# Reading the interface of a minibinder for E9imm peptide

The target is E9imm peptide from Streptomyces, and the sequence used here may represent one domain of it. Its binding site combines helical surfaces bearing charged and polar side chains with an aromatic patch that runs into a loop.

Target sequence: MTREEAVRLVQQLMDSSITDEAETSATLDALRVGLGCPHISGYIYWDFTPELTAEKVVARALAYKPIAL

Starting binder, 90 residues: MRNMLIAEAEDLQEGINELEQMVSMLEKAGETDKAASLQTKLDNHRAKYDSDVNELLDAIAAGEEDLTEYSIMLASLLLAMAEVRKEIMN

Backbone model:
Amino acid sequence: MTREEAVRLVQQLMDSSITDEAETSATLDALRVGLGCPHISGYIYWDFTPELTAEKVVARALAYKPIAL
Amino acid sequence: MRNMLIAEAEDLQEGINELEQMVSMLEKAGETDKAASLQTKLDNHRAKYDSDVNELLDAIAAGEEDLTEYSIMLASLLLAMAEVRKEIMN
């Protein structure tokens, strides 16, 4: 998954362009796997920052570091 | 996949908590009828969350390999909670 493809998918979710439950689930799963970040839905839906953009969401997901114990 | 679904469930719980705080702010701002309607929806979503997570945990314990149905159940709840978010922001 390219960065540009991820930004497009996140933008579609942020715009509410995807409203079907199965399509939403598949899109989020593709982002979780493609970006290596299990918290992508939280970054999209539960971040109330007024300047939030799809690019910032993708950048945050790519910076995610799993627990390294 | 189960670890990602558990993380999604955790994020949904945080989302419910955040929405509860925002509905409380609406009530304090004088939007009393709107806050009451949204609180009822959030109470229903919290109950649905508990049921869905229990089903997911049971499926994991039973060793189910295909968790697609549970991923869709969580996405359905996510979209329902996102509608509450939209109503708050309007």

All structures and binding effects below are computed estimates, and none has been checked by experiment.

At the start, binder helix 1 runs past target Arg32, Pro38 and His39 toward Trp46 and Phe48. Binder helix 3 lies against target Glu21, Thr24 and Ser25, then reaches Tyr45, Trp46 and Phe48. Each mutant is built from and compared with the incumbent, the best design so far.

## 1. A75K

Q: What happens when A75K puts a long, charged side chain on helix 3?

A: The mutant underperforms the starting design in silico. Binder Ala75 rests against target Thr24 and Ser25. Lysine gains a salt bridge to target Asp29, but leaves Thr24 and approaches the positive Arg32. Lost packing and repulsion may outweigh the new ion pair.

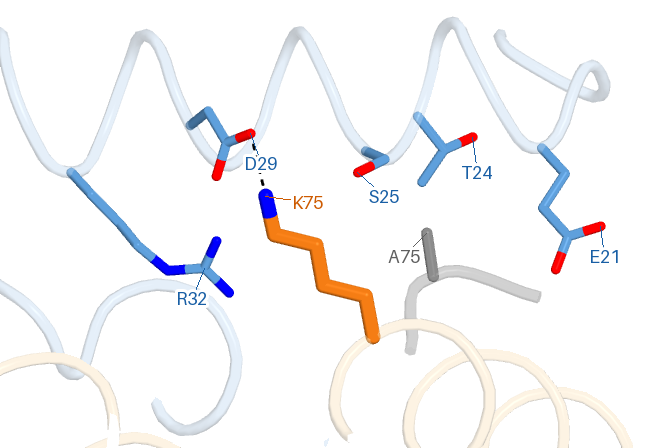
A75K, with the old side chain gray, the new one orange, and target residues including Thr24, Ser25, Asp29 and Arg32 blue. Throughout, dashed lines are the polar contacts of just the one model drawn; the description keeps to bonds found in a majority of the models.

## 2. R85K

Q: How does R85K, exchanging one positive residue for another on helix 3, fare?

A: It outperforms the start by a wide margin in silico and becomes the incumbent. Like arginine, binder Lys85 hydrogen-bonds to the backbone of target Tyr45 and touches Phe48, but it also lies against Trp46. Its slimmer chain may fit the aromatic patch better. Elsewhere, binder Asp11 gains a hydrogen bond to the backbone of target Gly42.

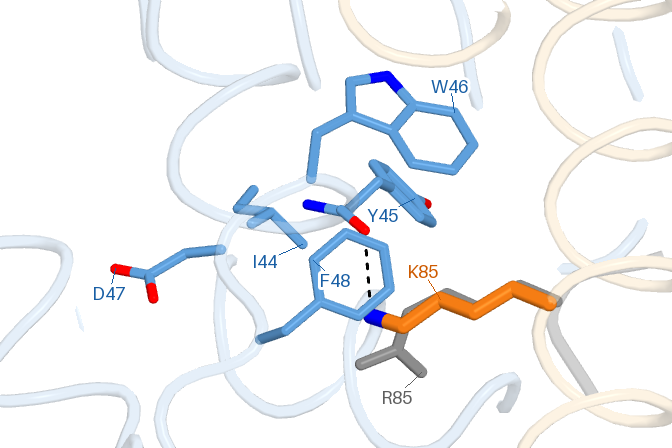
R85K beside target Tyr45, Trp46 and Phe48.

## 3. G15Y+I72Y

Q: What do two tyrosines, G15Y+I72Y, do on helices 1 and 3?

A: In silico, the pair greatly underperforms the incumbent. Binder Tyr15 leans on target Trp46, which glycine only grazes, and binder Tyr72 adds hydrogen bonds to target Glu21 and Ser25. However, binder Glu8 and Asp11 lose packing against target Arg32 and His39, respectively. The added bulk may unseat helix 1, though neither substitution is isolated.

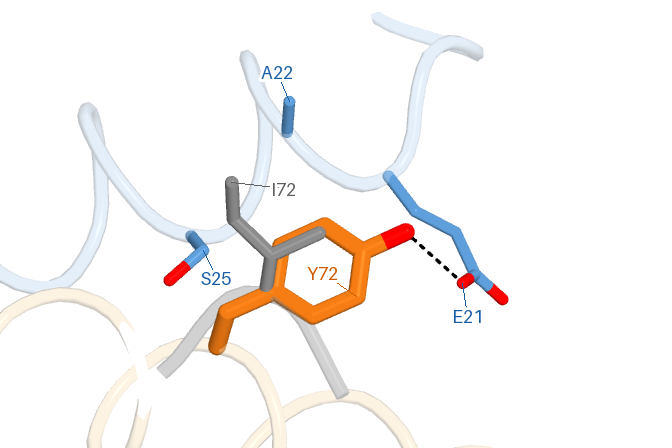
I72Y with target Glu21, Ala22 and Ser25.

## 4. E18F+M22L

Q: Does E18F+M22L on helix 1 suit the neighboring target Phe48?

A: This mutant underperforms in silico. Both binder positions touch Phe48 before and after, so the new ring finds no additional partner. Binder Asp11 loses its bond to target Gly42, but the contacts otherwise explain little.

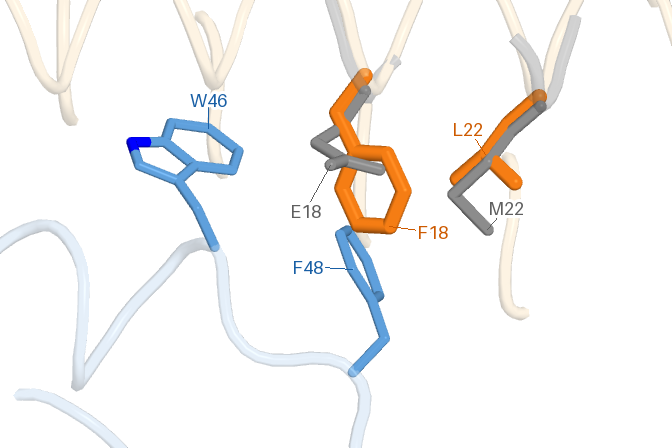
E18F+M22L near target Trp46 and Phe48.

## 5. E8Q

Q: What follows when E8Q removes a negative charge from helix 1?

A: The neutral version underperforms in silico. Binder Glu8 forms a salt bridge with target Arg32 and a hydrogen bond with Ser41. Glutamine still hydrogen-bonds to Arg32 but gives up both the charge pairing and Ser41, suggesting that a carboxylate suits this spot.

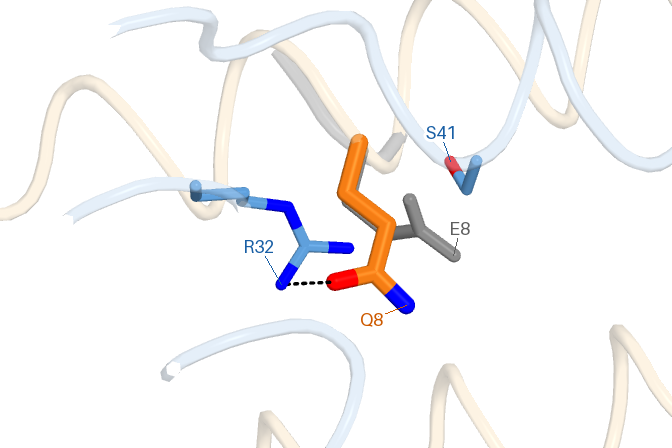
E8Q alongside target Arg32 and Ser41.

## 6. L78F+M81I

Q: How does helix 3 respond to the hydrophobic exchanges L78F+M81I?

A: The mutant underperforms severely in silico. In the incumbent, binder Leu78 sits against target Tyr45 and Trp46, and binder Met81 against Trp46. The mutant cannot be placed reliably on the target, so its contacts are unknown and crowding is only a guess.

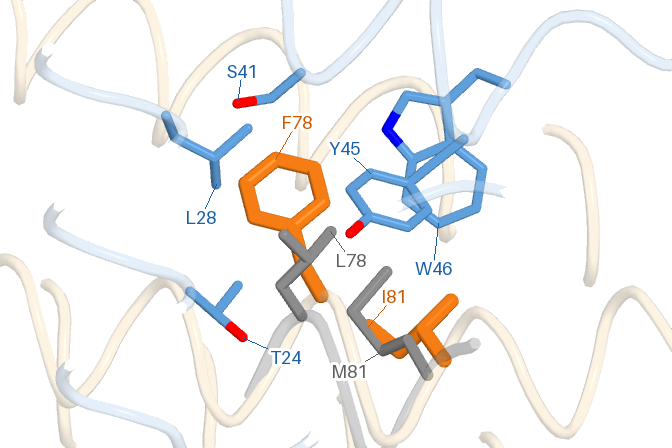
L78F+M81I with target residues including Tyr45 and Trp46.

## 7. A7E+K85A

Q: What comes of A7E+K85A, which alters both contacting helices?

A: It underperforms by a large margin in silico. Binder Glu7 keeps alanine's contact with target Pro38 and adds His39. Binder Ala85 retains target Phe48 but loses Trp46 and the Tyr45 backbone bond. This pair alone cannot apportion the cost.

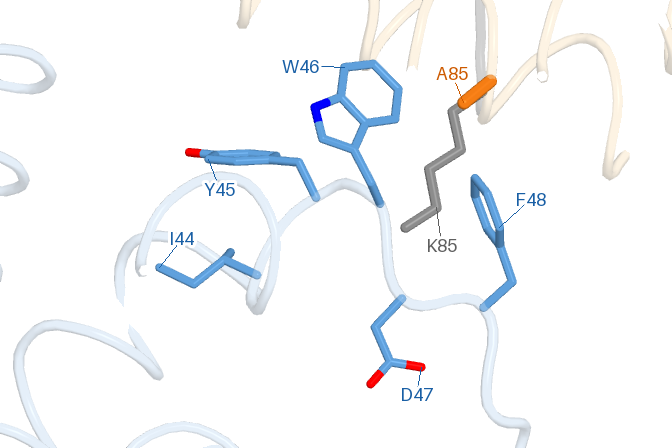
K85A facing target Tyr45, Trp46 and Phe48.

## 8. K85F

Q: Does K85F, placing a ring by the aromatic patch, help or hurt?

A: Phenylalanine greatly underperforms lysine in silico. It touches target Phe48 but not Trp46, and its side chain cannot donate a hydrogen bond to the Tyr45 backbone. An aromatic surface apparently can favor a flexible chain with a polar tip over another ring.

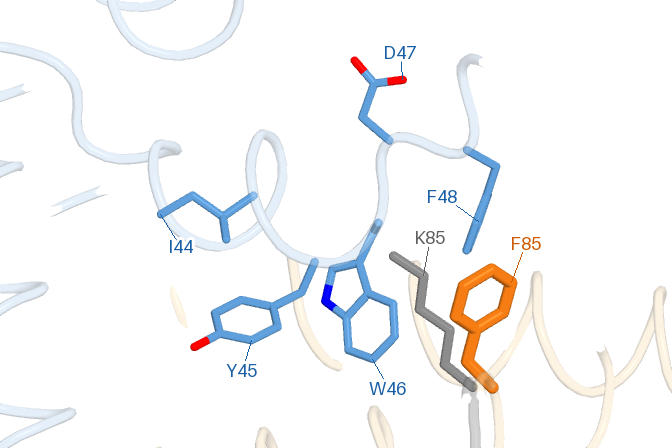
K85F next to target Tyr45, Trp46 and Phe48.

## 9. G15A

Q: What difference does one methyl group, G15A, make on helix 1?

A: In silico, the mutant underperforms heavily. Binder Ala15 presses on target Trp46, which glycine hardly reaches, and the binder shifts position. New contacts form, but binder Glu8 loses packing with target Arg32, and binder Asp11 leaves target Gly42. Together with the earlier tyrosine, this suggests that Trp46 needs the room glycine leaves.

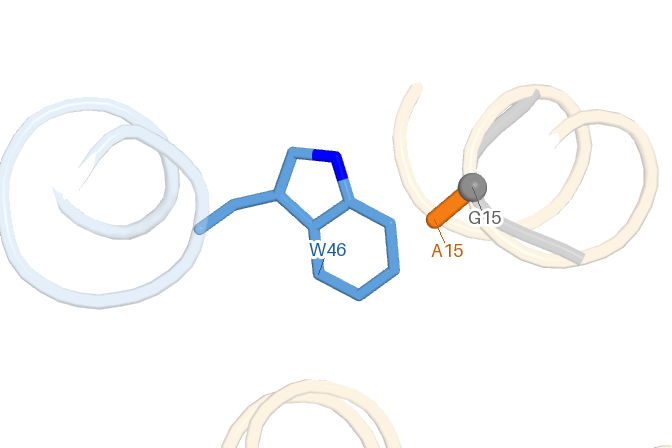
G15A by target Trp46, with the old binder superimposed on the new pose.

## 10. K85E

Q: What does reversing a charge with K85E do?

A: Glutamate underperforms the incumbent in silico. Binder Glu85 keeps target Phe48 while losing Trp46 and the Tyr45 backbone bond. Phenylalanine loses the same partners at greater cost, a difference the contacts do not settle.

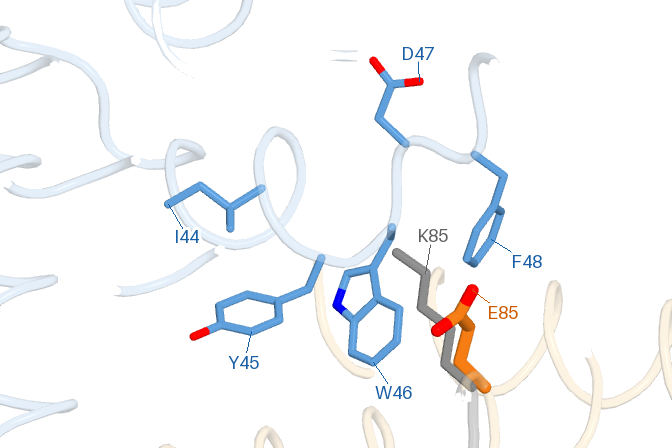
K85E near target Tyr45, Trp46, Asp47 and Phe48.

## 11. Y70L+K85A

Q: Where does Y70L+K85A, both on helix 3, land?

A: It underperforms sharply in silico. Binder position 70 has no lasting target contact with either side chain. Binder Ala85 again misses target Tyr45 and Trp46, making it the likelier cause, although an effect of Leu70 within the binder remains possible.

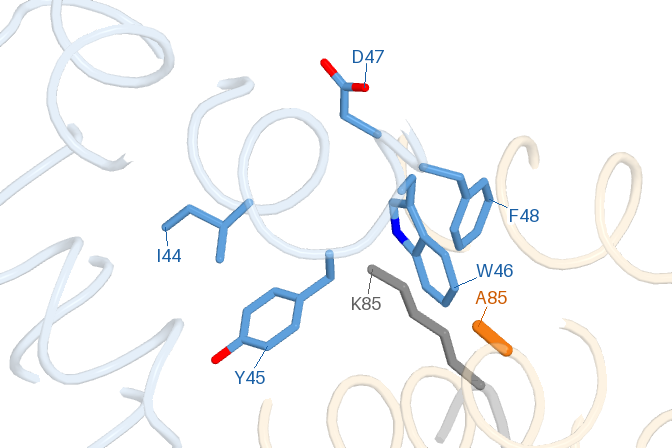
K85A, from Y70L+K85A, with target Tyr45, Trp46 and Phe48.

## 12. Q21T+K85A

Q: And how does Q21T+K85A compare?

A: This combination also greatly underperforms in silico. Neither glutamine nor threonine at binder position 21, on helix 1, steadily engages the target. The recurring feature is binder Ala85, lacking lysine's hold on target Tyr45 and Trp46.

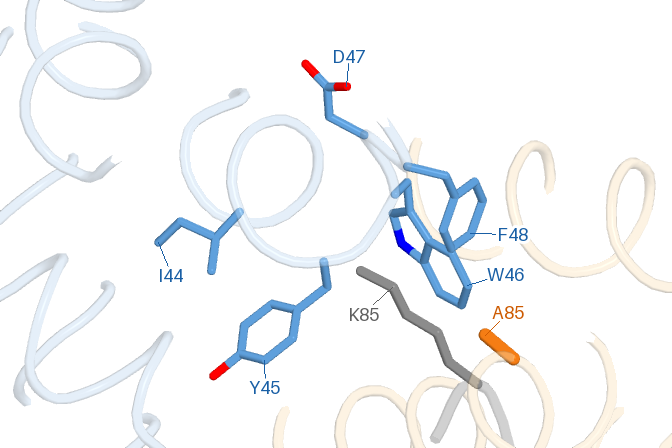
K85A, from Q21T+K85A, with target Tyr45, Trp46 and Phe48.

## 13. E18D+M81I

Q: What results from E18D+M81I, a shorter acid and a branched hydrophobic residue?

A: The mutant underperforms in silico. Binder Asp18 only brushes target Trp46 and Phe48, whereas glutamate rests against Phe48. Binder Ile81 retains target Trp46, while binder Leu19 switches from Trp46 to Phe48. Shorter reach at position 18 may matter, but the substitutions are not separated.

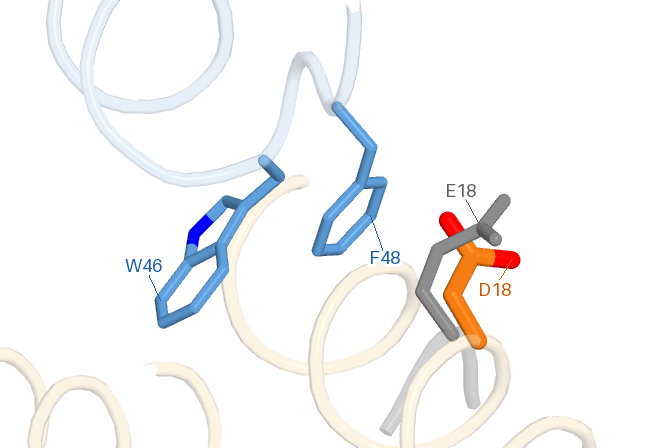
E18D beside target Trp46 and Phe48.

## 14. K85A

Q: What does K85A do by itself?

A: Alone, it underperforms by a wide margin in silico. Alanine keeps target Phe48 but lacks the reach and amino group that lysine brings to Trp46 and Tyr45. Binder Asp11 also loses target Gly42. This substitution could therefore account for the large losses in the pairs containing it, without showing that its partners are harmless.

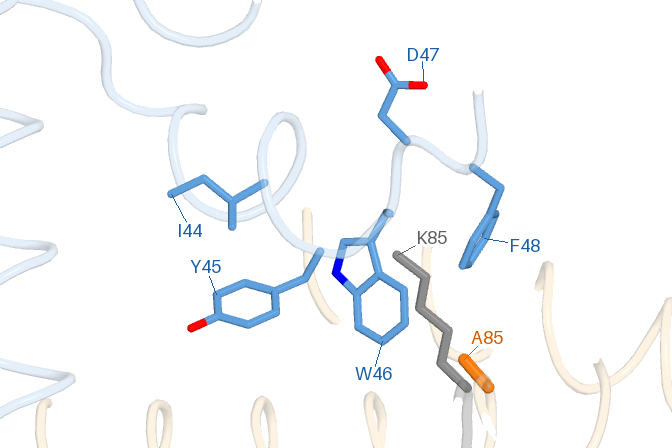
K85A alone, with target Tyr45, Trp46 and Phe48.

## 15. E18K+S76G

Q: How does E18K+S76G fare, reversing a charge on helix 1 and removing a side chain on helix 3?

A: It outperforms the incumbent in silico, and both substitutions are carried forward with R85K. Binder Lys18 keeps target Phe48, adds packing against Trp46 and donates a hydrogen bond to the Trp46 backbone. Binder Gly76 largely gives up serine's contact with target Glu21. The new backbone bond is a plausible explanation, but neither substitution is tested alone.

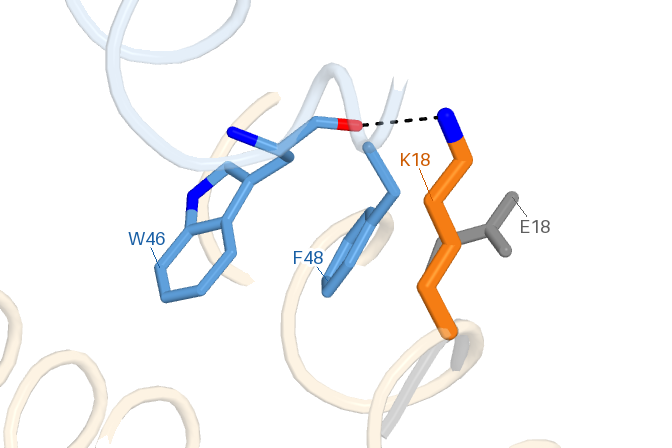
E18K alongside target Trp46 and Phe48.

## 16. M4F+D11E

Q: What happens when M4F+D11E enlarges two side chains on helix 1?

A: In silico, the result underperforms the new incumbent. Binder Phe4 covers target Arg32 and Val33, as methionine does. Binder Glu11 keeps target His39 but loses Gly42, and binder Ala7 and Glu8 lose target Pro38 and Ser41, respectively. A poorer fit here may outweigh contacts gained near the end of helix 3.

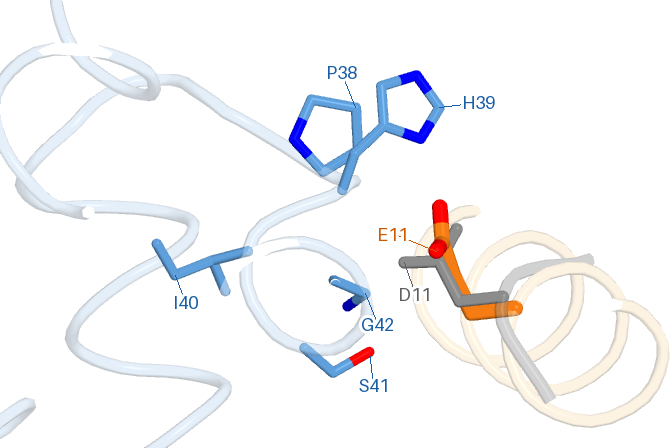
D11E among target Pro38, His39, Ser41 and Gly42.

## 17. I16L+H45D

Q: What is the effect of I16L+H45D, on binder helices 1 and 2?

A: The pair outperforms the incumbent in silico, and both substitutions are kept. Neither position touches the target consistently, before or after, so the contacts do not explain the gain. Leucine's greater helix propensity or the altered charge could contribute, but both ideas are conjecture.

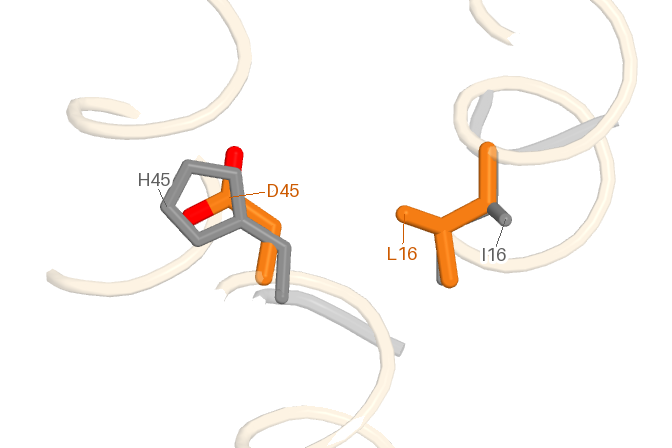
I16L+H45D, with no target residue near enough to be drawn.

## 18. L19M+S71L

Q: How does L19M+S71L play out across helices 1 and 3?

A: It greatly underperforms in silico. Binder Met19 only skims target Trp46, where leucine makes close contact. Binder Leu71 lacks the hydroxyl with which serine hydrogen-bonds to target Ser25. Packing at target Arg32 and Val33 also diminishes, and either substitution could be responsible.

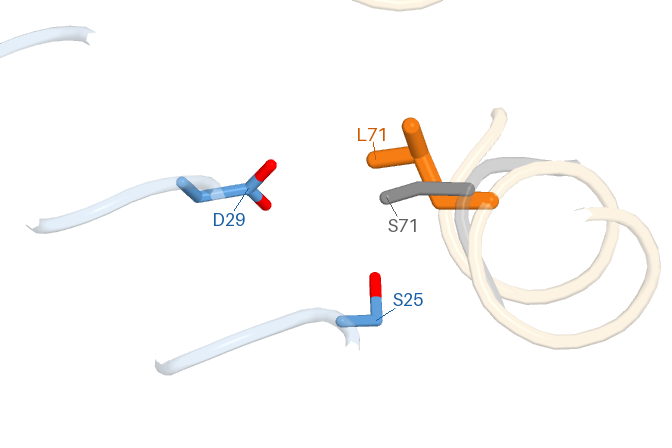
S71L near target Ser25 and Asp29.

## 19. L12N

Q: What does a polar side chain, L12N, do on helix 1?

A: Asparagine underperforms leucine in silico. Binder Leu12 grazes target Trp46, while Asn12 has no persistent target contact, although binder Asp11 gains a hydrogen bond to target Ser41. Asparagine's low helix propensity or the loss of hydrophobic surface may explain the decline.

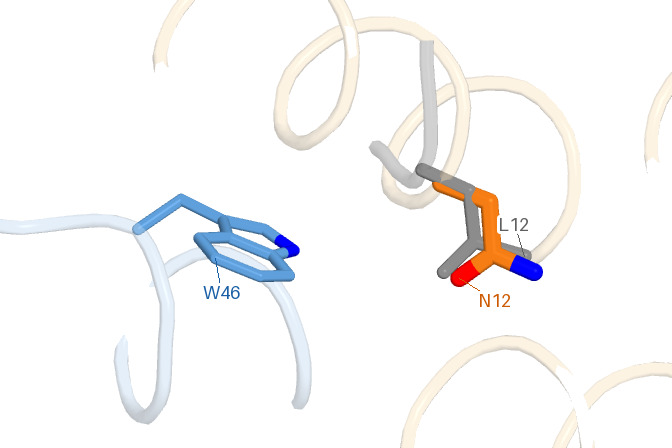
L12N beside target Trp46.

## What the predictions favor

The best design is mutant 17, carrying I16L+E18K+H45D+S76G+R85K. It far outperforms the start in silico, and its interface is predicted with confidence.

Final sequence: MRNMLIAEAEDLQEGLNKLEQMVSMLEKAGETDKAASLQTKLDNDRAKYDSDVNELLDAIAAGEEDLTEYSIMLAGLLLAMAEVKKEIMN

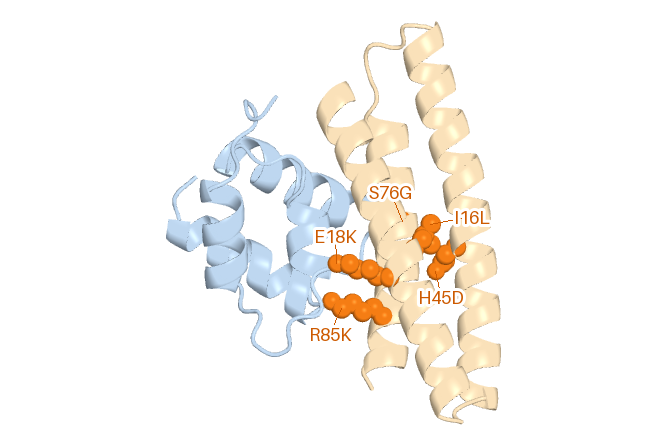
The final complex, with the target pale blue, the binder pale orange and side chains that differ from the start as orange spheres.

At the target's aromatic patch, the predictions favor side chains that lie along the rings and donate hydrogen bonds to the backbone. Binder Lys85 is the clearest case, preferred to arginine, alanine, phenylalanine and glutamate. Binder Lys18 plays a similar role, though its evidence is shared with Gly76. Binder Leu19, Leu78, Met81 and Ala82 supply the surrounding hydrophobic surface, with leucine favored at position 12 and glycine at 15.

Along the polar part of the site, the models favor binder Glu8 against target Arg32 and a small Ala75 against target Thr24 and Ser25. Paired substitutions give weaker support for keeping binder Asp11 at target His39 and binder Ser71 at target Ser25.

For predicted binding, avoid bulk at binder position 15, a long positive side chain at 75, neutralizing position 8 and replacing Lys85. A new local contact can cost others elsewhere, so judge each substitution across the whole interface.